Antibody recognition of a Scopulibacillus thioredoxin

The target is a thiol-disulfide isomerase/thioredoxin from Scopulibacillus.

Target sequence: MKELSEHHFEASKADRDAALFFISPFCGTCQLAEKMLKVAVMTINPDLNVYKCRVSEWQRKVKDLRIHSVPCLVILQHGEVKDILYAFESVPKLCKVLGNFT

Starting antibody Fv, numbered sequentially along each chain: VH: EVQLVESGGGVVQPGGSLRLSCAASGFTISGYAMSWIRQAPGKGLEWVSGIIGGGGKIYYRDSVKGRFTISRDNSRKTLYLQMNSLRAEDTAVYYCARLRLFDPGSSAESYWGQGTTVTVSS VL: DIVMTQTPLSLPVTPGEPASISCRSNQDLLKIDEFYALEWYLQKPGQSPRLLIYKASKRDSGVPDRFSGSGAGTDFTLRISRVEAEDVGVYYCMQLFSAPITFGQGTKVDIK

Backbone model:
Amino acid sequence: MKELSEHHFEASKADRDAALFFISPFCGTCQLAEKMLKVAVMTINPDLNVYKCRVSEWQRKVKDLRIHSVPCLVILQHGEVKDILYAFESVPKLCKVLGNFT
Amino acid sequence: EVQLVESGGGVVQPGGSLRLSCAASGFTISGYAMSWIRQAPGKGLEWVSGIIGGGGKIYYRDSVKGRFTISRDNSRKTLYLQMNSLRAEDTAVYYCARLRLFDPGSSAESYWGQGTTVTVSS
Amino acid sequence: DIVMTQTPLSLPVTPGEPASISCRSNQDLLKIDEFYALEWYLQKPGQSPRLLIYKASKRDSGVPDRFSGSGAGTDFTLRISRVEAEDVGVYYCMQLFSAPITFGQGTKVDIK
């Protein structure tokens, strides 16, 4: 899963379908959530752009979207925020969320 | 009976080197967030470096990056800090600490050693 | 880097009275899961720091219930409901949400 900074994200300026996975460096639950998310992506659409986003490198977006917790998944469709998910409960639930991408 | 004991402090001239050791007892250091934290005379606490997480990721404060190297020897239960190119501003008591992780289900307690003194002076 | 700013830096107290120490960050400390990665330490004279509060509000083992922590986002508070003579020392907040780990400047609590 590629890491992406807010600067590089804004520089691309693409209208795109993407999932932004917000984390922090000392978050053990983020590691578990990453494993589940990788499995869900492989199941639904392995070509889906899913990026790791360190909160400290996304301060503007985190503030604008009022992201309050890590791990957090933000779903973008056509460049617009479709969903913000905090509960990574299971791979099937992640597959359901990611299936709505299409 | 978790215990952390630092050693290796001393007086060195600017540009010199020291190696600090932290002997751990009562636990296996590979499973814990281990850090060096320093305190200059009359000043506050300053985190220096740590080995954190299950993968043993290494972090440094910017002012020591490239000069200090943290490492651990899990079989000897020892954390190290190799300090090179020492400056007067590195003068401090250096603490070894086991910091509490934010992992789910973790019950690890925070523990600090007694500190070892490093003095960098001409 | 996340800068933690404590107020006050010096806090003279009378035993039996409450005390309150503020810690503010220059960036939001997001929750890791349901908790903030914010801790409070006490360093008594001549001693190593001791953990008092973790996850912003949880007391460490053996910490008296007169100590409490609260806060969210950028603003965190340590409260001592009734200060005792043994509570003298320097109090530090510490964030461990992001690297580098950073401390506040410390609040020196002394008996008046």
């Amino acid at each position: 899963m590629k890491e992406l900074s807010e600067h590089h994200f804004e520089a691309s300026k693409a209208d795109r379908d993407a999932a932004l996975f917000f984390i922090s460096p000392f978050c053990g639950t983020c590691q578990l959530a990453e494993k589940m998310l990788k499995v869900a992506v492989m199941t639904i659409n392995p070509d889906l752009n899913v990026y790791k986003c360190r909160v400290s490198e996304w301060q503007r977006k985190v503030k604008d979207l009022r992201i309050h917790s890590v791990p957090c998944l933000v779903i973008l469709q056509h460049g617009e925020v479709k969903d913000i998910l905090y509960a990574f409960e299971s791979v099937p639930k992640l597959c359901k969320v990611l299936g709505n991408f299409t | 009976e978790v215990q952390l004991v630092e050693s290796g402090g001393g007086v060195v001239q600017p540009g010199g080197s020291l190696r600090l050791s932290c002997a751990a007892s009562g636990f296996t250091i590979s499973g814990y967030a281990m850090s060096w934290i320093r305190q200059a005379p009359g000043k506050g606490l300053e985190w220096v470096s740590g080995i954190i997480g299950g993968g043993g990721k290494i972090y440094y404060r910017d002012s020591v990056k490239g000069r200090f190297t943290i490492s651990r020897d899990n079989s000897r239960k020892t954390l190290y800090l190799q300090m090179n190119s020492l400056r007067a501003e590195d003068t401090a008591v250096y603490y070894c600490a086991r910091l509490r992780l934010f992992d789910p289900g973790s019950s690890a307690e925070s523990y600090w050693g007694q500190g070892t003194t490093v003095t960098v002076s001409s | 880097d996340i800068v933690m700013t404590q107020t006050p830096l010096s806090l003279p107290v009378t035993p039996g009275e409450p005390a309150s120490i503020s810690c503010r960050s220059n960036q939001d400390l997001l929750k890791i899961d349901e908790f903030y990665a914010l801790e409070w330490y006490l360093q008594k004279p001549g001693q190593s720091p001791r953990l008092l509060i973790y996850k912003a509000s949880k007391r460490d083992s053996g910490v008296p219930d007169r100590f409490s922590g609260s806060g969210a986002g950028t603003d965190f508070t340590l409260r001592i409901s009734r200060v005792e003579a043994e509570d003298v020392g320097v109090y530090y907040c510490m964030q461990l949400f992001s690297a580098p780990i950073t401390f506040g400047q410390g609040t020196k609590v002394d008996i008046k």

The structures are computed, not measured, so every effect on binding is a prediction.

With phenylalanine in place of heavy Tyr59, the prediction is that binding stays about level. Both rings rest against target Pro25 and Phe26, which suggests that the hydroxyl adds little here. The starting design remains the current lead.

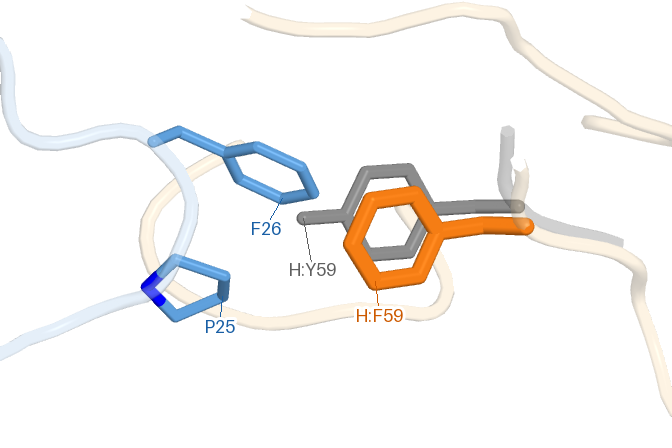
Phenylalanine in place of heavy Tyr59 beside target Pro25 and Phe26, with the old side chain gray, the new one orange and target residues blue. Dashes in these pictures mark polar contacts in a single prediction; the text goes by what most predictions agree on, which may be fewer bonds.

Carrying valine in place of light Lys31, the binder is predicted to be greatly impaired. The lysine lies against target Ser69, and its backbone hydrogen-bonds to the backbones of target His68 and Val70. The variant has no reliable docking position. Valine could form the same backbone bonds, so the lysine side chain may help shape the loop that presents them.

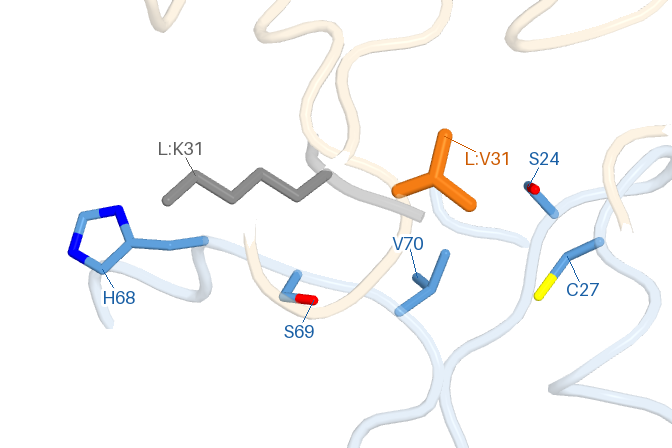
Valine in place of light Lys31, laid onto the earlier pose near target His68, Ser69 and Val70.

The variant with arginine in place of heavy Tyr59 and glycine in place of light Asp33 loses predicted strength against the current lead. Glycine keeps the backbone bond to target Val70. Arginine gives up the packing on target Pro25 and Phe26 and brings positive charge near target Arg54, while heavy Lys57 nears target Lys52. Repulsion is a plausible cause, though the edits are not separated.

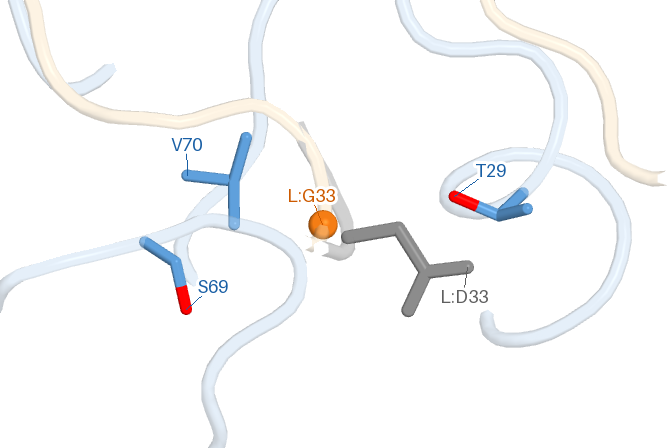
Glycine in place of light Asp33, with target Thr29, Ser69 and Val70.

For glutamine in place of light Lys31 together with tyrosine in place of light Phe97, the computed effect is strongly unfavorable. The original phenylalanine sits against target Ser24, Val55 and Val70, a largely nonpolar patch that may not welcome a hydroxyl. No dependable pose emerges, and either edit could be responsible.

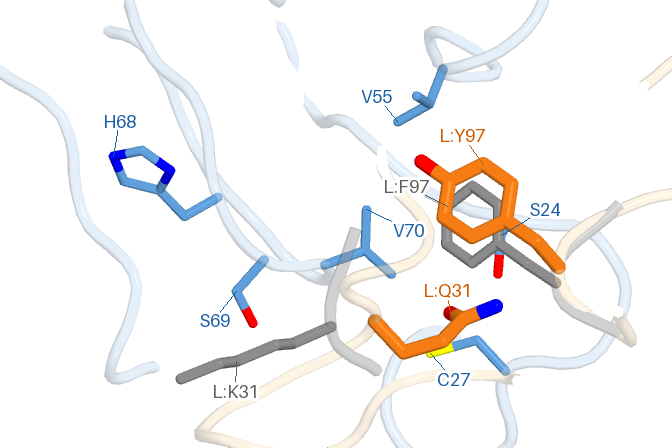
Tyrosine in place of light Phe97 and glutamine in place of light Lys31, laid onto the earlier pose near target Ser24, Val55 and Val70.

Here methionine in place of heavy Phe102, with glutamine in place of light Lys31, sharply lowers predicted binding. The placement is again uncertain. Phe102 only grazes target Phe26, so suspicion falls on the loss of Lys31, which this variant shares with the previous two.

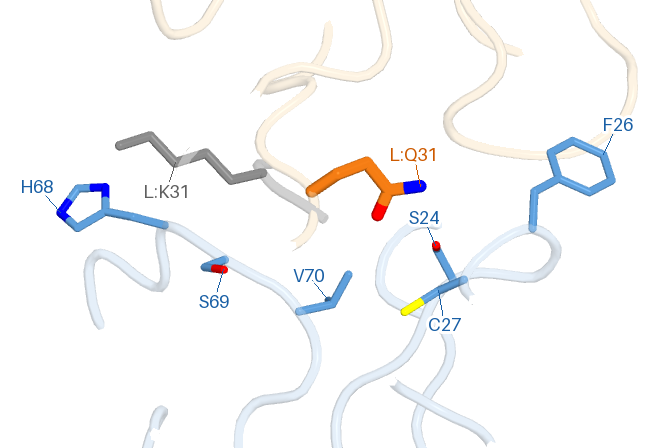
Glutamine in place of light Lys31, laid onto the earlier pose near target His68, Ser69 and Val70.

Isoleucine in place of heavy Phe102 gives a better binder in the model. The glancing contact gives way to hydrogen bonds between this residue's backbone and those of target Phe26 and Gly28. Heavy Ile52 and Leu99 also gain packing on target Pro25 and Phe26, respectively, and heavy Tyr59 bonds to target Arg54. A smaller side chain may let the loop settle closer. This variant becomes the current lead.

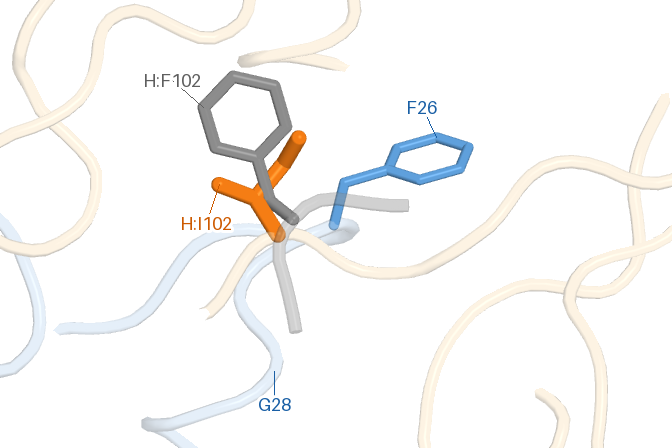
Isoleucine in place of heavy Phe102, with target Phe26 and Gly28.

With leucine in place of heavy Ile102 and aspartate in place of light Ser98, predicted binding goes up. The serine scarcely reaches the target, whereas aspartate packs on target Pro25, hydrogen-bonds to target Ser56 and forms a salt bridge with target Arg54. Heavy Lys57 no longer sits near that arginine. Leu102 makes no lasting contact, so charge pairing is the likelier explanation, although it is not isolated. Both edits enter the current lead.

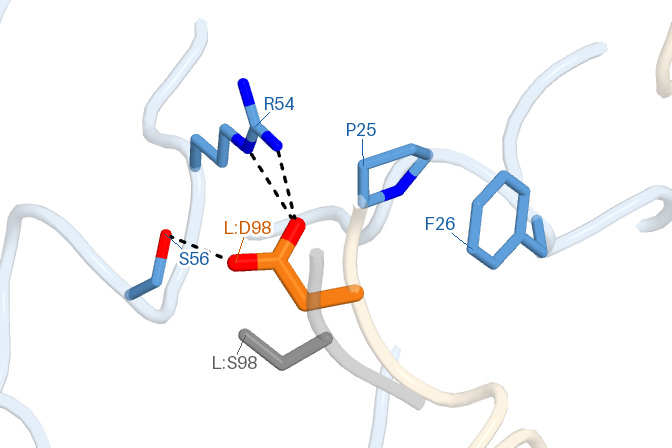
Aspartate in place of light Ser98, with target Pro25, Arg54 and Ser56.

Carrying phenylalanine in place of light Leu30 and aspartate in place of light Phe97, the binder is expected to be much weaker. Phe30 retains leucine's contacts with target Val55, Val62 and the Ile67 to Ser69 loop. Asp97 loses the packing on target Ser24 and Val55 and the backbone bond to Ser24. A short, charged group probably makes a poor cover for this patch.

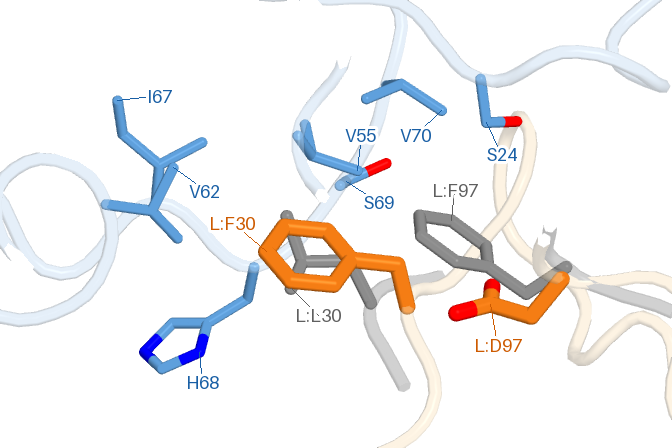
Phenylalanine in place of light Leu30 and aspartate in place of light Phe97, with target Ser24, Val55 and Val62.

The variant with serine in place of light Phe97 loses a great deal of predicted strength. The backbone bond to target Ser24 survives, but the packing on Ser24 and Val55 disappears, and extra contact between light Asp98 and target Ser56 does not compensate. This lone edit points to the ring itself as important.

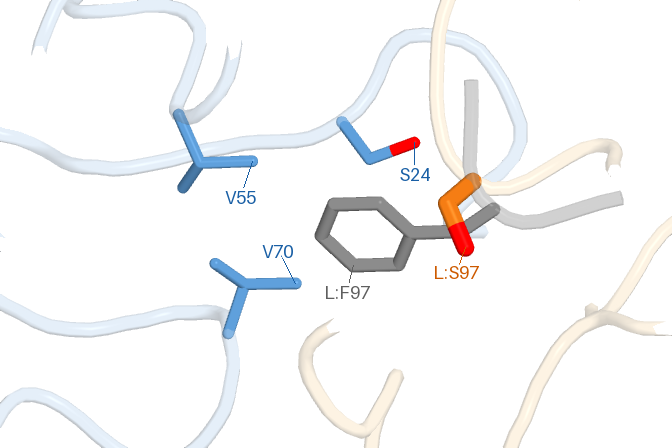
Serine in place of light Phe97, with target Ser24, Val55 and Val70.

For methionine in place of heavy Tyr59 with serine in place of light Asp98, the modeled effect is very unfavorable. Methionine still lies against target Pro25 and Phe26. Serine, however, loses the salt bridge to target Arg54 and the bond to target Ser56, and heavy Lys57 again approaches the arginine. This supports a role for the acid, without clearing methionine.

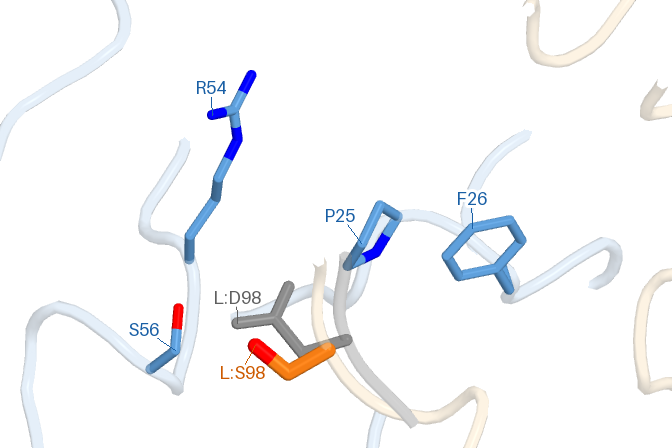
Serine in place of light Asp98, with target Pro25, Arg54 and Ser56.

Here glutamate in place of light Asp28, with asparagine in place of light Asp33, keeps predicted binding about steady. Neither acid at position 28 holds a contact. Asparagine reproduces aspartate's packing and hydrogen bond at target Thr29 and its backbone bond to target Val70, so charge seems dispensable there. The current lead stays.

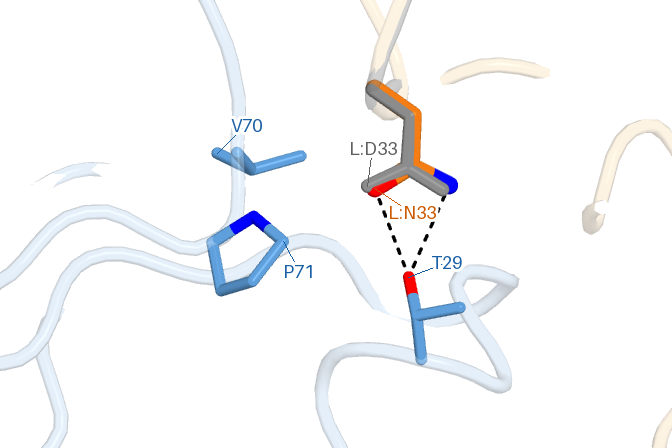
Asparagine in place of light Asp33, with target Thr29 and Val70.

Proline in place of heavy Gly53, with phenylalanine in place of light Leu30, makes little predicted difference. Proline gains a backbone bond to target Gln31, and heavy Lys57 pairs with target Glu3. Phe30 keeps leucine's contacts except target Ser69, while heavy Tyr59 leaves target Phe26. Gains and losses may cancel, and neither edit is kept. The apparent tolerance of Phe30 further implicates Asp97 in their earlier pairing.

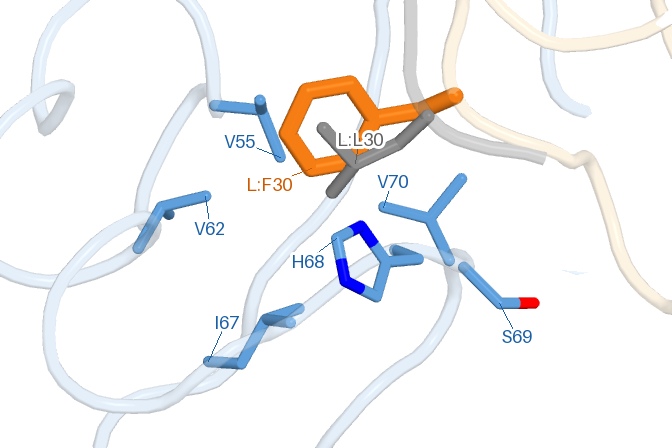
Phenylalanine in place of light Leu30, with target Val55, Val62, Ile67 and His68.

With tyrosine in place of light Lys31, predicted binding falls steeply. The backbone bonds to target His68 and Val70 are lost, the ring lands on target Ser24, and the binder shifts. Light Leu30 leaves target Val55 and Val62, and new heavy-chain backbone bonds to target Gln31 do not offset the losses. Like valine, tyrosine may disturb the arrangement that lysine supports.

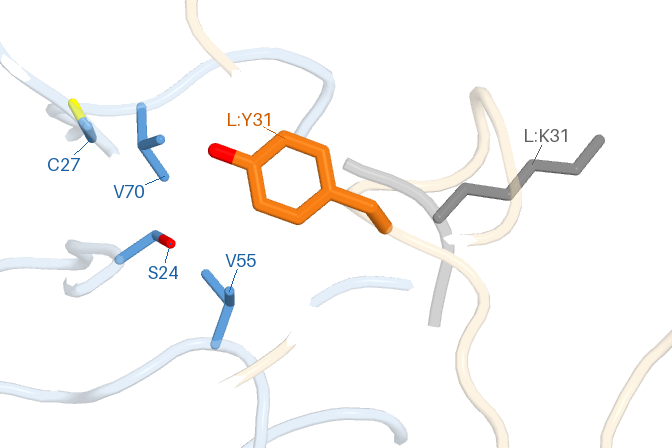
Tyrosine in place of light Lys31, with the old binder laid onto the new pose near target Ser24 and Val70.

Carrying tryptophan in place of light Phe97 and threonine in place of light Asp98, the binder is modeled as far weaker. Tryptophan still covers target Val55 but packs on target Ser56 instead of Ser24. Threonine keeps a hydrogen bond to Ser56 yet cannot supply the salt bridge to target Arg54, and light Asp33 loses target Thr29. Excess bulk, missing charge or both could be the cause.

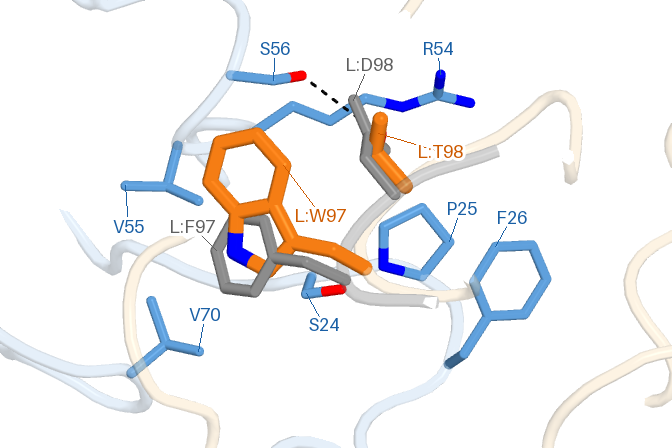
Tryptophan in place of light Phe97 and threonine in place of light Asp98, with target Ser24, Arg54, Val55 and Ser56.

The variant with glycine in place of light Leu96 roughly keeps the predicted strength of the current lead. Both residues merely brush target Phe26, so the leucine probably contributes little directly. Light Gln27 gains contact with target Ser56 to no clear benefit, and the edit is not retained.

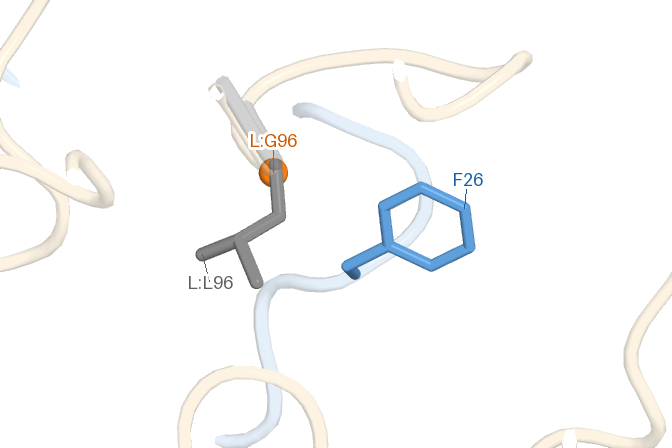
Glycine in place of light Leu96, with target Phe26.

For proline in place of heavy Tyr59 with isoleucine in place of light Leu30, the computed effect is severely unfavorable. Proline abandons target Pro25 and Phe26. The pose moves, taking Ile30 off target Val55 and the His68 loop toward helical Gln59 and Lys63, and light Lys31 loses its bond to target His68. Proline's restricted backbone or isoleucine's branching might be responsible.

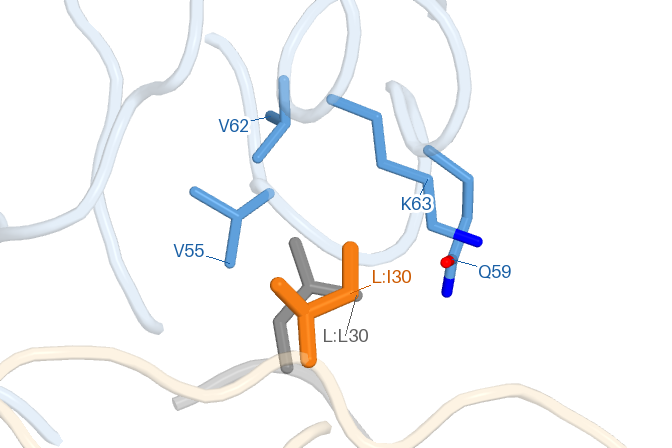
Isoleucine in place of light Leu30, with the old binder laid onto the new pose near target Gln59, Val62 and Lys63.

Here valine in place of heavy Ser110, with leucine in place of light Ile32, raises predicted binding. Position 110 has no persistent contact either way. Ile32 lies on target Cys27 and Val70, whereas leucine rests on target His68 in a shifted pose. Heavy Ala33 gains target Phe26 as heavy Tyr59 leaves it, and heavy Ile52 and Gly55 make backbone bonds to target Gln31. The new seating may explain the gain, but neither edit can be credited alone. Both join the current lead.

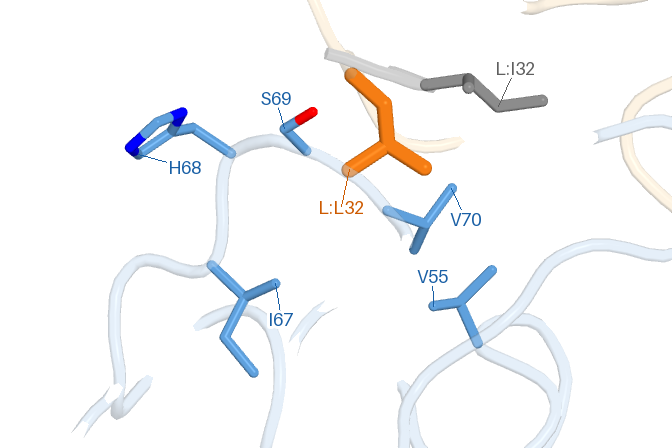
Leucine in place of light Ile32, with the old binder laid onto the new pose near target His68 and Val70.

Valine in place of heavy Ile52 brings no appreciable change in modeled binding. It preserves the packing on target Phe26 and the backbone bond to target Gln31, so isoleucine's extra carbon appears unnecessary. The current lead is unchanged.

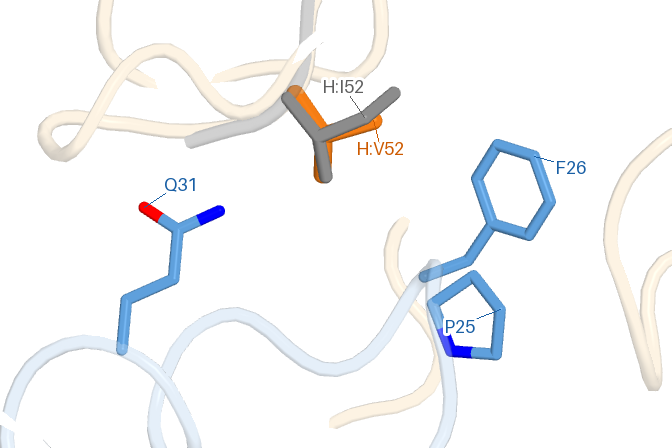
Valine in place of heavy Ile52, with target Pro25, Phe26 and Gln31.

The best design overall carries heavy Leu102 and Val110 and light Leu32 and Asp98. It is predicted to bind far better than the start, with a confidently modeled interface.

Final sequence: VH: EVQLVESGGGVVQPGGSLRLSCAASGFTISGYAMSWIRQAPGKGLEWVSGIIGGGGKIYYRDSVKGRFTISRDNSRKTLYLQMNSLRAEDTAVYYCARLRLLDPGSSAEVYWGQGTTVTVSS VL: DIVMTQTPLSLPVTPGEPASISCRSNQDLLKLDEFYALEWYLQKPGQSPRLLIYKASKRDSGVPDRFSGSGAGTDFTLRISRVEAEDVGVYYCMQLFDAPITFGQGTKVDIK

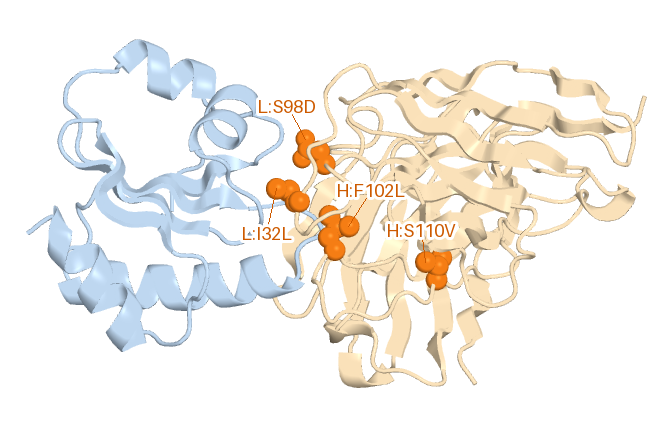
The final complex, with the target pale blue, the binder pale orange and side chains that differ from the start as orange spheres.

The predictions favor nonpolar cover for target Pro25 and Phe26, supplied by heavy Ala33, Ile52, Tyr59 and Leu102 and light Ala99 and Ile101. An aliphatic side chain suits heavy 102, and a ring suits heavy 59. Target Val55 is best served by phenylalanine at light 97, alongside leucine at light 30, and target Arg54 by aspartate at light 98. In the final pose, heavy-chain backbone groups hold target Gln31, light Leu32 meets target His68, and salt bridges join heavy Lys57 to target Glu34 and light Asp28 to target Lys63.

The models argue against small polar residues at light 97, loss of the acid at light 98, and probably added positive charge near target Arg54. They also favor keeping light Lys31, since every variant lacking it fares far worse, although its role after the final shift in pose is untested.